Interviewer: The target is a cysteine methyltransferase from Actinomycetota, possibly one domain of it: MADDARARRILDGVRAIPEGFVRTYGDLDPAAPRLVGRVLAGCPADVPWHRVVRADGALTQADRQAALLRADGVPLTAVGRVDLAAARLPLPPGEHLG

The starting minibinder is: QDSDSPIIYYDDDSGRLVVKNIDPDDDYSGVIKYDSSTNTVTYYDDASKKIITQTATKDGDIYYFTSTEHDTGKVRIIAQDKNGKVLSAKIYKN

A model of the two together, with the target as the first chain:
Amino acid sequence: MADDARARRILDGVRAIPEGFVRTYGDLDPAAPRLVGRVLAGCPADVPWHRVVRADGALTQADRQAALLRADGVPLTAVGRVDLAAARLPLPPGEHLG
Amino acid sequence: QDSDSPIIYYDDDSGRLVVKNIDPDDDYSGVIKYDSSTNTVTYYDDASKKIITQTATKDGDIYYFTSTEHDTGKVRIIAQDKNGKVLSAKIYKN
Repeated sequence: MADDARARRILDGVRAIPEGFVRTYGDLDPAAPRLVGRVLAGCPADVPWHRVVRADGALTQADRQAALLRADGVPLTAVGRVDLAAARLPLPPGEHLG
Repeated sequence: QDSDSPIIYYDDDSGRLVVKNIDPDDDYSGVIKYDSSTNTVTYYDDASKKIITQTATKDGDIYYFTSTEHDTGKVRIIAQDKNGKVLSAKIYKN
């Protein structure tokens, strides 16, 4: 498929997220955060999809994702979002618009 | 729900640590101060109710990001390459 290489890069980026940290969908592919969501929906079992969260720290798979993140040692806020200040990896220096 | 948590990166053009909103046209209102001598931003994260001190330095092609949570003293140190690949990630409790 035309997007196989891009999907592989996204999955490799997710596999590289260390335990205790997260990235957002936009962090993994700033030009196509919706593609990241589609790639993760069908991802292999070894991909730590739970380490990818919304830009506001919200969890798409609520209780199950929260349990996996807590097991990783990722701090959650009082309202159940990821504490992005503590757990979000910095962006690359040239990968964003603005 | 909108997040008050900022985007963090090292701007290669200016050499400055950038702390800003997800929307690139909006400044992050939680920034308290910037110290250019140490390339450090202190900001308030409303989502977690924490004051964070974030420092960034560049050594060759390696970018070091150090964050300190004000009230706990917890320190996180992340080293990344120019493409954002994590080279090391360490967490220290004060």

Where do they meet?

Designer: Mainly along the target's C-terminal stretch, from D83 through the proline-rich L89, P90, L91, P92 and P93 to the tail, with P18 and F21 alongside. Binder I8 pairs its backbone with target L91, while side chains from other strands cover the nonpolar surface. All structures and outcomes here are model predictions, plausible but untested by experiment.

Interviewer: Take F65->N with Q80->M. Both original residues lie against target P90, and Q80 hydrogen-bonds to its backbone.

Designer: Predicted affinity is lower, so the start remains the baseline. No reliable pose emerges. Removing an aromatic ring and a hydrogen-bonding amide probably leaves the proline poorly held.

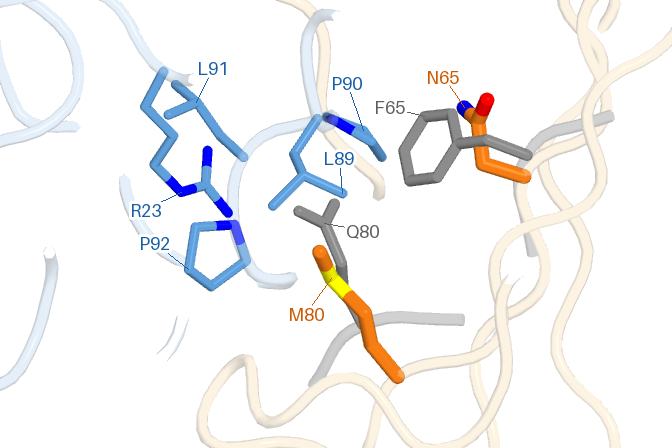
Q80->M and F65->N near target L89, P90 and P92, with old side chains gray, new ones orange and target residues blue. Throughout, dashed lines are the polar contacts of just the one model drawn; a bond that most other predictions lack is treated as absent in the text.

Interviewer: What about D12->E and Y63->F, where both residues rest on target P93?

Designer: This variant scores below the baseline and is dropped. Its placement is uncertain, so the contacts cannot explain why such conservative mutations hurt.

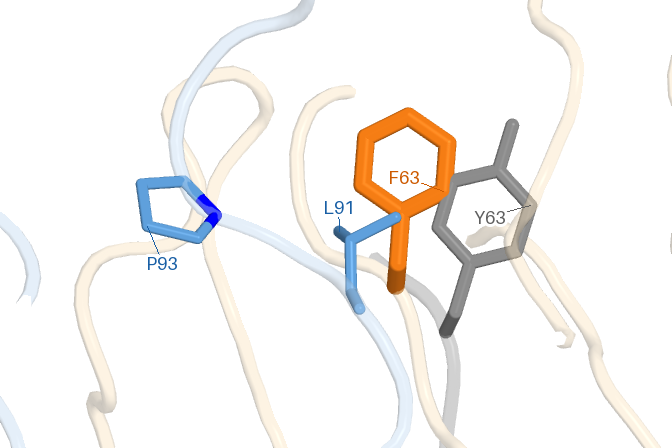
Y63->F beside target L91 and P93.

Interviewer: S5->G comes with D27->S. S5 touches target L84, while D27 has no lasting contact.

Designer: The modelled interaction gets much stronger, and this becomes the baseline. G5 makes backbone hydrogen bonds with target A55 and R88. Binder P6 now meets target A85, and binder A89 meets target P18. Glycine's flexibility plausibly lets the loop settle closer, though S27, still off the interface, may contribute.

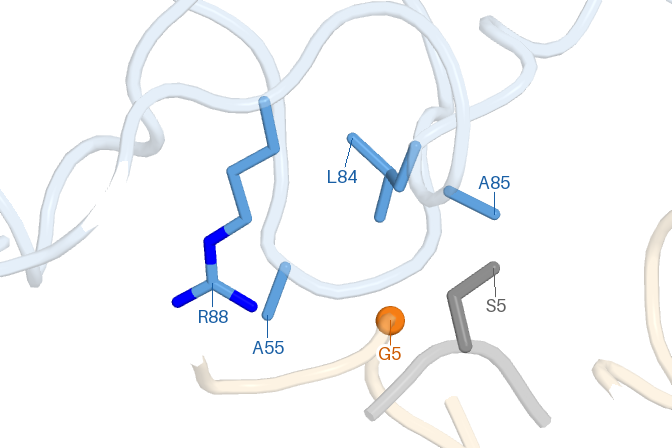
S5->G with target A55, L84, A85 and R88.

Interviewer: Suppose I7, which leans on target L91, takes I7->W, and Q80->M again replaces the amide bonded to target P90.

Designer: The modelled interface deteriorates sharply, so neither stays. The binder shifts, W7 finds no steady partner, and G5 and P6 lose their bonds to target R88. M80 touches target P90 and P92 but cannot donate the hydrogen bond. That loss or tryptophan's bulk could be responsible.

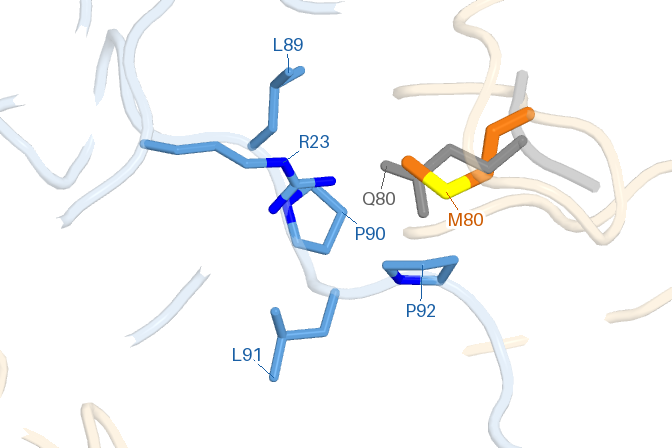
Q80->M among target L89, P90, L91 and P92.

Interviewer: And I7->E with I78->K? I7 contacts target L91, and I78 covers target F21 and L89.

Designer: Predicted affinity is far lower, and the pair is discarded. There is no dependable pose, but burying charges against these hydrophobic residues would likely be costly.

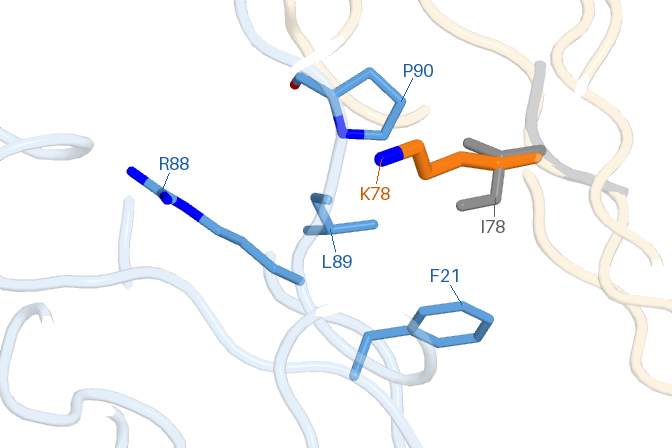
I78->K overlaid on the baseline pose near target F21, L89 and P90.

Interviewer: Y9 sits against target L91, and D11 grazes target G94. What do Y9->V and D11->E do?

Designer: They are computed to be highly unfavorable, leaving the baseline unchanged. The model cannot place this variant confidently. Valine may be too short to cover what the tyrosine ring does.

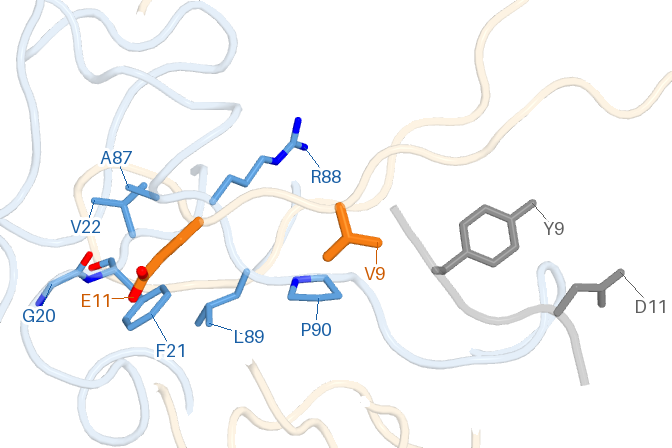
Y9->V and D11->E overlaid on the baseline pose, with target F21, R88, L89 and P90.

Interviewer: Consider S3->D and E69->N. S3 brushes target A55 and D56, and E69 lies near the like-charged target D83.

Designer: The modelled interaction gets weaker, so we keep the baseline. D3 only skims target A55, and N69 has no stable contact. Any relief of repulsion at target D83 may be outweighed by a new acid near target D56.

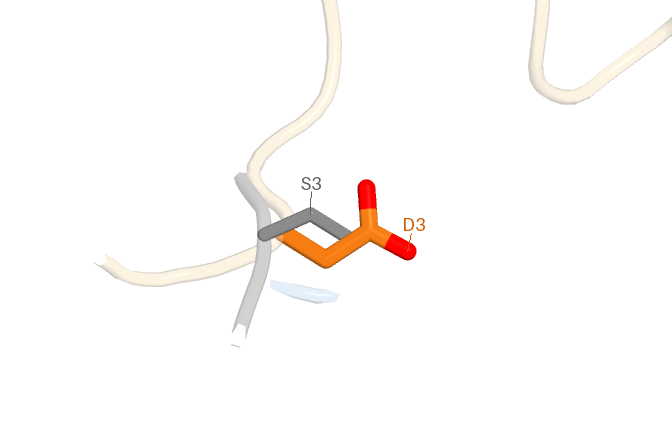
S3->D, with no target residue near enough to draw.

Interviewer: How about D4->F and P6->N? D4 contacts target A55, while P6 rests on target L84 and A85 and bonds to R88 through its backbone.

Designer: That scores far below the baseline and is set aside. F4 hardly reaches the target. N6 keeps the backbone bond but loses the packing, and bonds from G5 to target R88 and binder G84 to target R23 disappear. Proline's rigidity may help shape this loop.

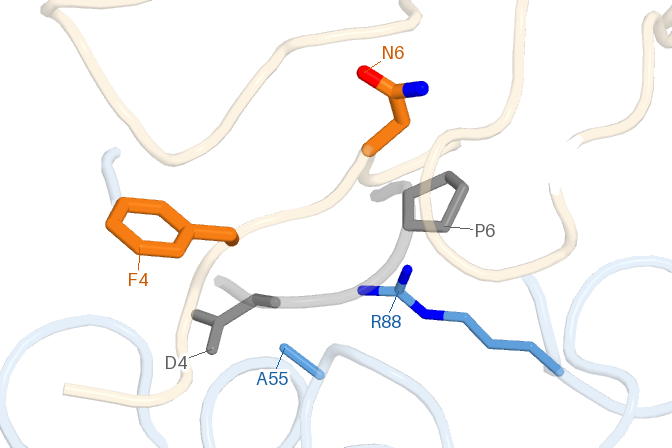
D4->F and P6->N near target A55 and R88, with the old binder overlaid on the new pose.

Interviewer: D81->N and K82->I alter a loop where D81 just reaches target P93, and K82 target P92 and P93.

Designer: Predicted affinity is much lower, and neither is kept. No trustworthy pose results, and such faint original contacts don't explain the drop.

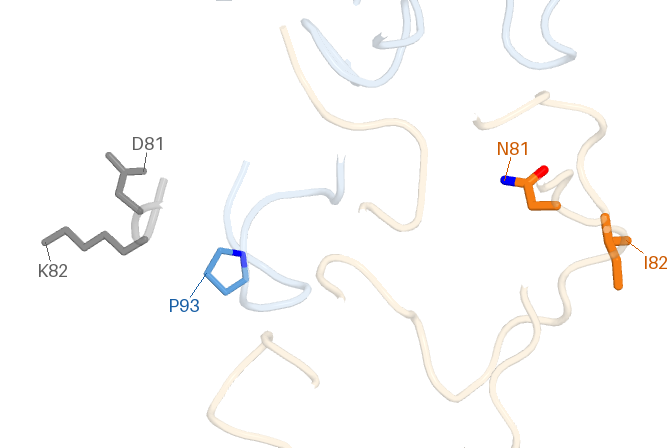
D81->N and K82->I overlaid on the baseline pose beside target P93.

Interviewer: What happens with Y43->W and A89->Q? Y43 grazes target A85, and binder A89 fits against target P18 and F21.

Designer: The modelled interface deteriorates badly, and the baseline stands. W43 has no steady contact, and Q89 retains only target F21. The binder moves, with Y10 replacing I8 as the backbone partner of target L91. Either larger side chain might force this slip.

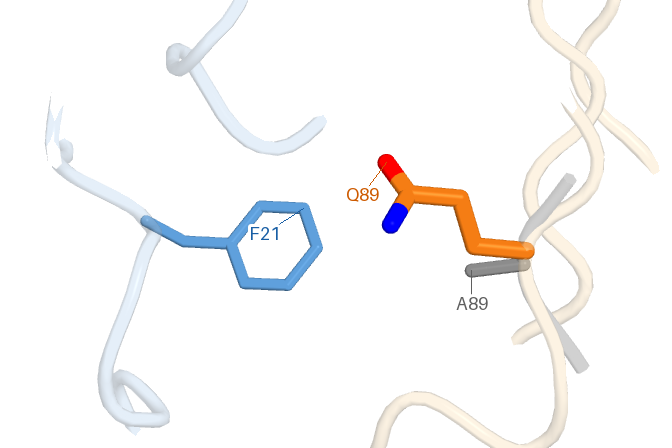
A89->Q beside target F21, with the old binder overlaid on the new pose.

Interviewer: G5->D is paired with I7->V. G5 bonds to target A55 and R88, and I7 touches target L91.

Designer: The pair is computed to be very unfavorable and is rejected. Without a credible pose, I can only infer that aspartate crowds the loop or valine covers the leucine less well.

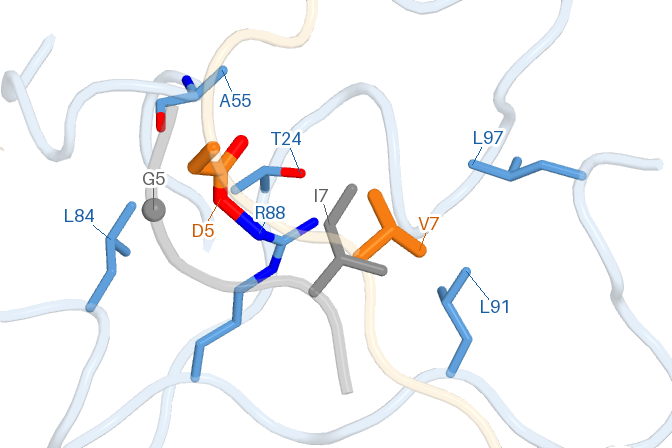
G5->D and I7->V with target A55, L84, R88 and L91.

Interviewer: F65 lies on target P90, and N83 lightly touches target P92. What of F65->A with N83->H?

Designer: The modelled interaction gets far weaker, so both are left behind. The placement is unresolved. As with F65->N, the ring is gone, suggesting that the proline favors an aromatic partner, though neither variant isolates this.

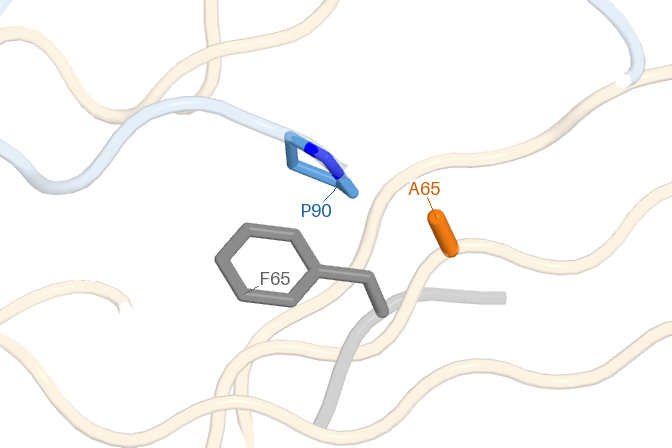
F65->A beside target P90.

Interviewer: Then I8->Y with I52->F. I8 pairs with the backbone of target L91, and I52 contacts target A85.

Designer: Predicted affinity is higher, making this the baseline. Y8 preserves the pairing, lies along target R88, L89 and P90, and hydrogen-bonds to the R88 backbone. F52 spans target A85 and A86. Binder Y28 picks up target D83 and A85, while D45 leaves them and R76 loses its bond to target A86. The broader rings probably cover more surface.

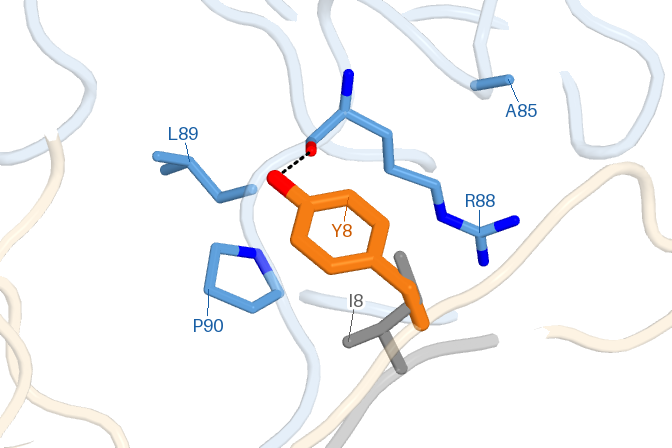
I8->Y with target A85, R88, L89 and P90.

Interviewer: D4 now forms a salt bridge with target R88, and K74 bonds to the backbone of target G73. How do D4->E and K74->Y fare?

Designer: Far below the baseline, so they go no further. E4 touches target L84 instead of forming the bridge, Y74 makes no lasting contact, and G5 loses target A55. Y9 also loses target E95 and H96. The bridge may depend on side-chain length as well as charge.

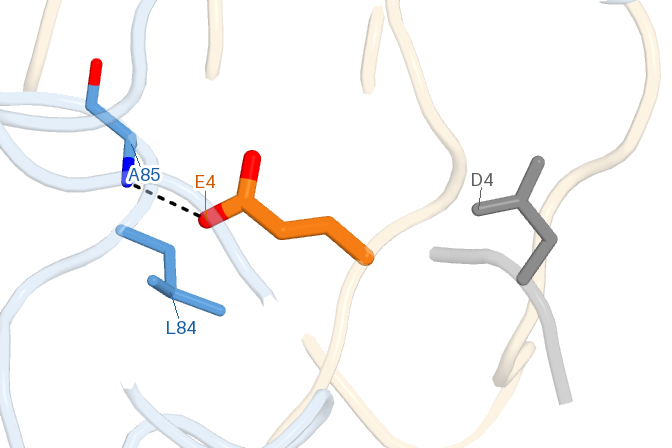
D4->E near target L84 and A85, with the old binder overlaid on the new pose.

Interviewer: And S37->K with I51->T? Neither residue has a steady target contact.

Designer: The modelled interface improves, and both join the baseline. Neither new residue engages the target, so the effect appears indirect. Binder K50 regains a salt bridge with target D83, and D45 returns near D83 and A85. Y28 releases target D83, and Y8 loses its bond to target R88. These trades don't clearly explain the gain.

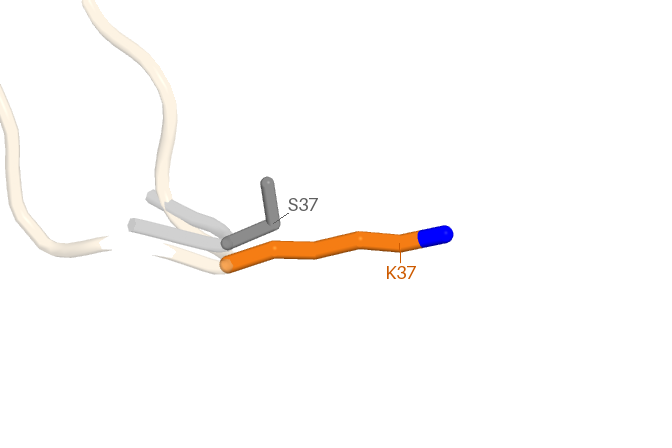
S37->K, with the old binder overlaid on the new pose and no target residue in range.

Interviewer: What about I7->P and D11->Q? I7 sits against target R88 and L91, and D11 skims target G94 and E95.

Designer: Predicted affinity is lower, so the baseline holds. The pose shifts, Q11 meets target L91, P7 has no steady contact, and G5 loses its backbone bonds. Proline lacks a backbone NH and may distort the strand.

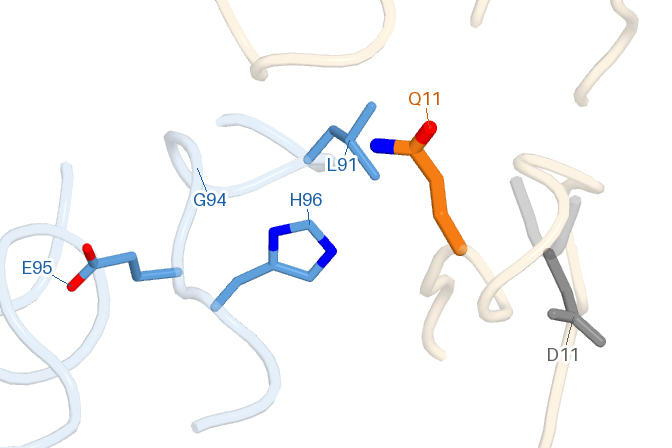
D11->Q near target L91, G94, E95 and H96.

Interviewer: Take R76->F with Q80->D. R76 contacts target F21 and A86, bonding to the A86 backbone, and Q80 bonds to the backbone of target P90.

Designer: This is computed to be strongly unfavorable and is not adopted. No convincing pose appears. Neither replacement side chain normally donates a hydrogen bond, which may leave target carbonyls unsatisfied.

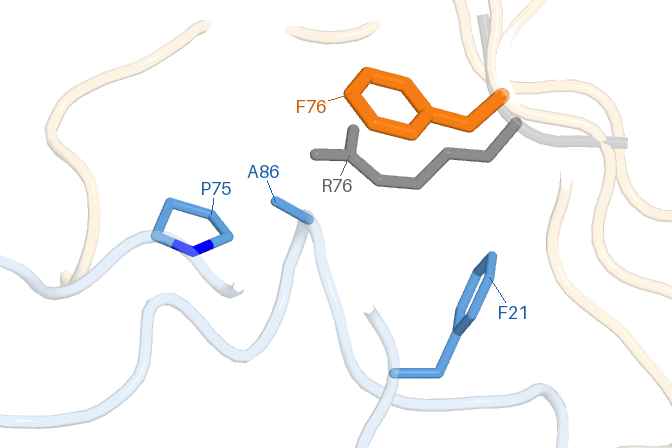
R76->F overlaid on the baseline pose near target F21, P75 and A86.

Interviewer: Which design comes out best overall?

Designer: The one carrying S5->G, D27->S, I8->Y, I52->F, S37->K and I51->T. Its predicted affinity is far higher than the start's, and its interface is confidently modelled: QDSDGPIYYYDDDSGRLVVKNIDPDDSYSGVIKYDSKTNTVTYYDDASKKTFTQTATKDGDIYYFTSTEHDTGKVRIIAQDKNGKVLSAKIYKN

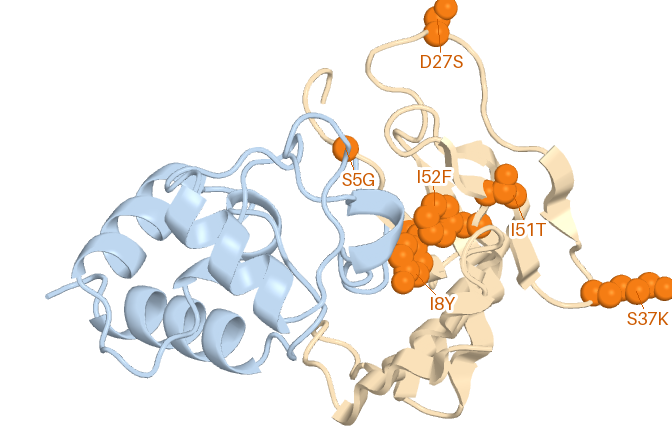
The final complex, target pale blue and binder pale orange, with mutated side chains as orange spheres.

Interviewer: What does this target want from a binder?

Designer: Mutations come in pairs, so individual roles are inferred. The predictions favor backbone pairing from binder Y8 and Y10 to target L91 and G94, preceded by a close-fitting D4, G5, P6 loop at target A55 and R88. They favor aromatics at binder positions 8, 9, 52, 63 and 65, covering target A85, A86, P90, L91 and P93. Binder I7 and I78 supply hydrophobic packing, and a small A89 suits target P18 and F21. Binder R76 and Q80 donate hydrogen bonds to the target backbone, while K50 complements target D83.

They disfavor charges on the hydrophobic patch, removing those rings or donors, extra bulk at binder positions 7 and 89, and disturbing the loop that leads into the first strand.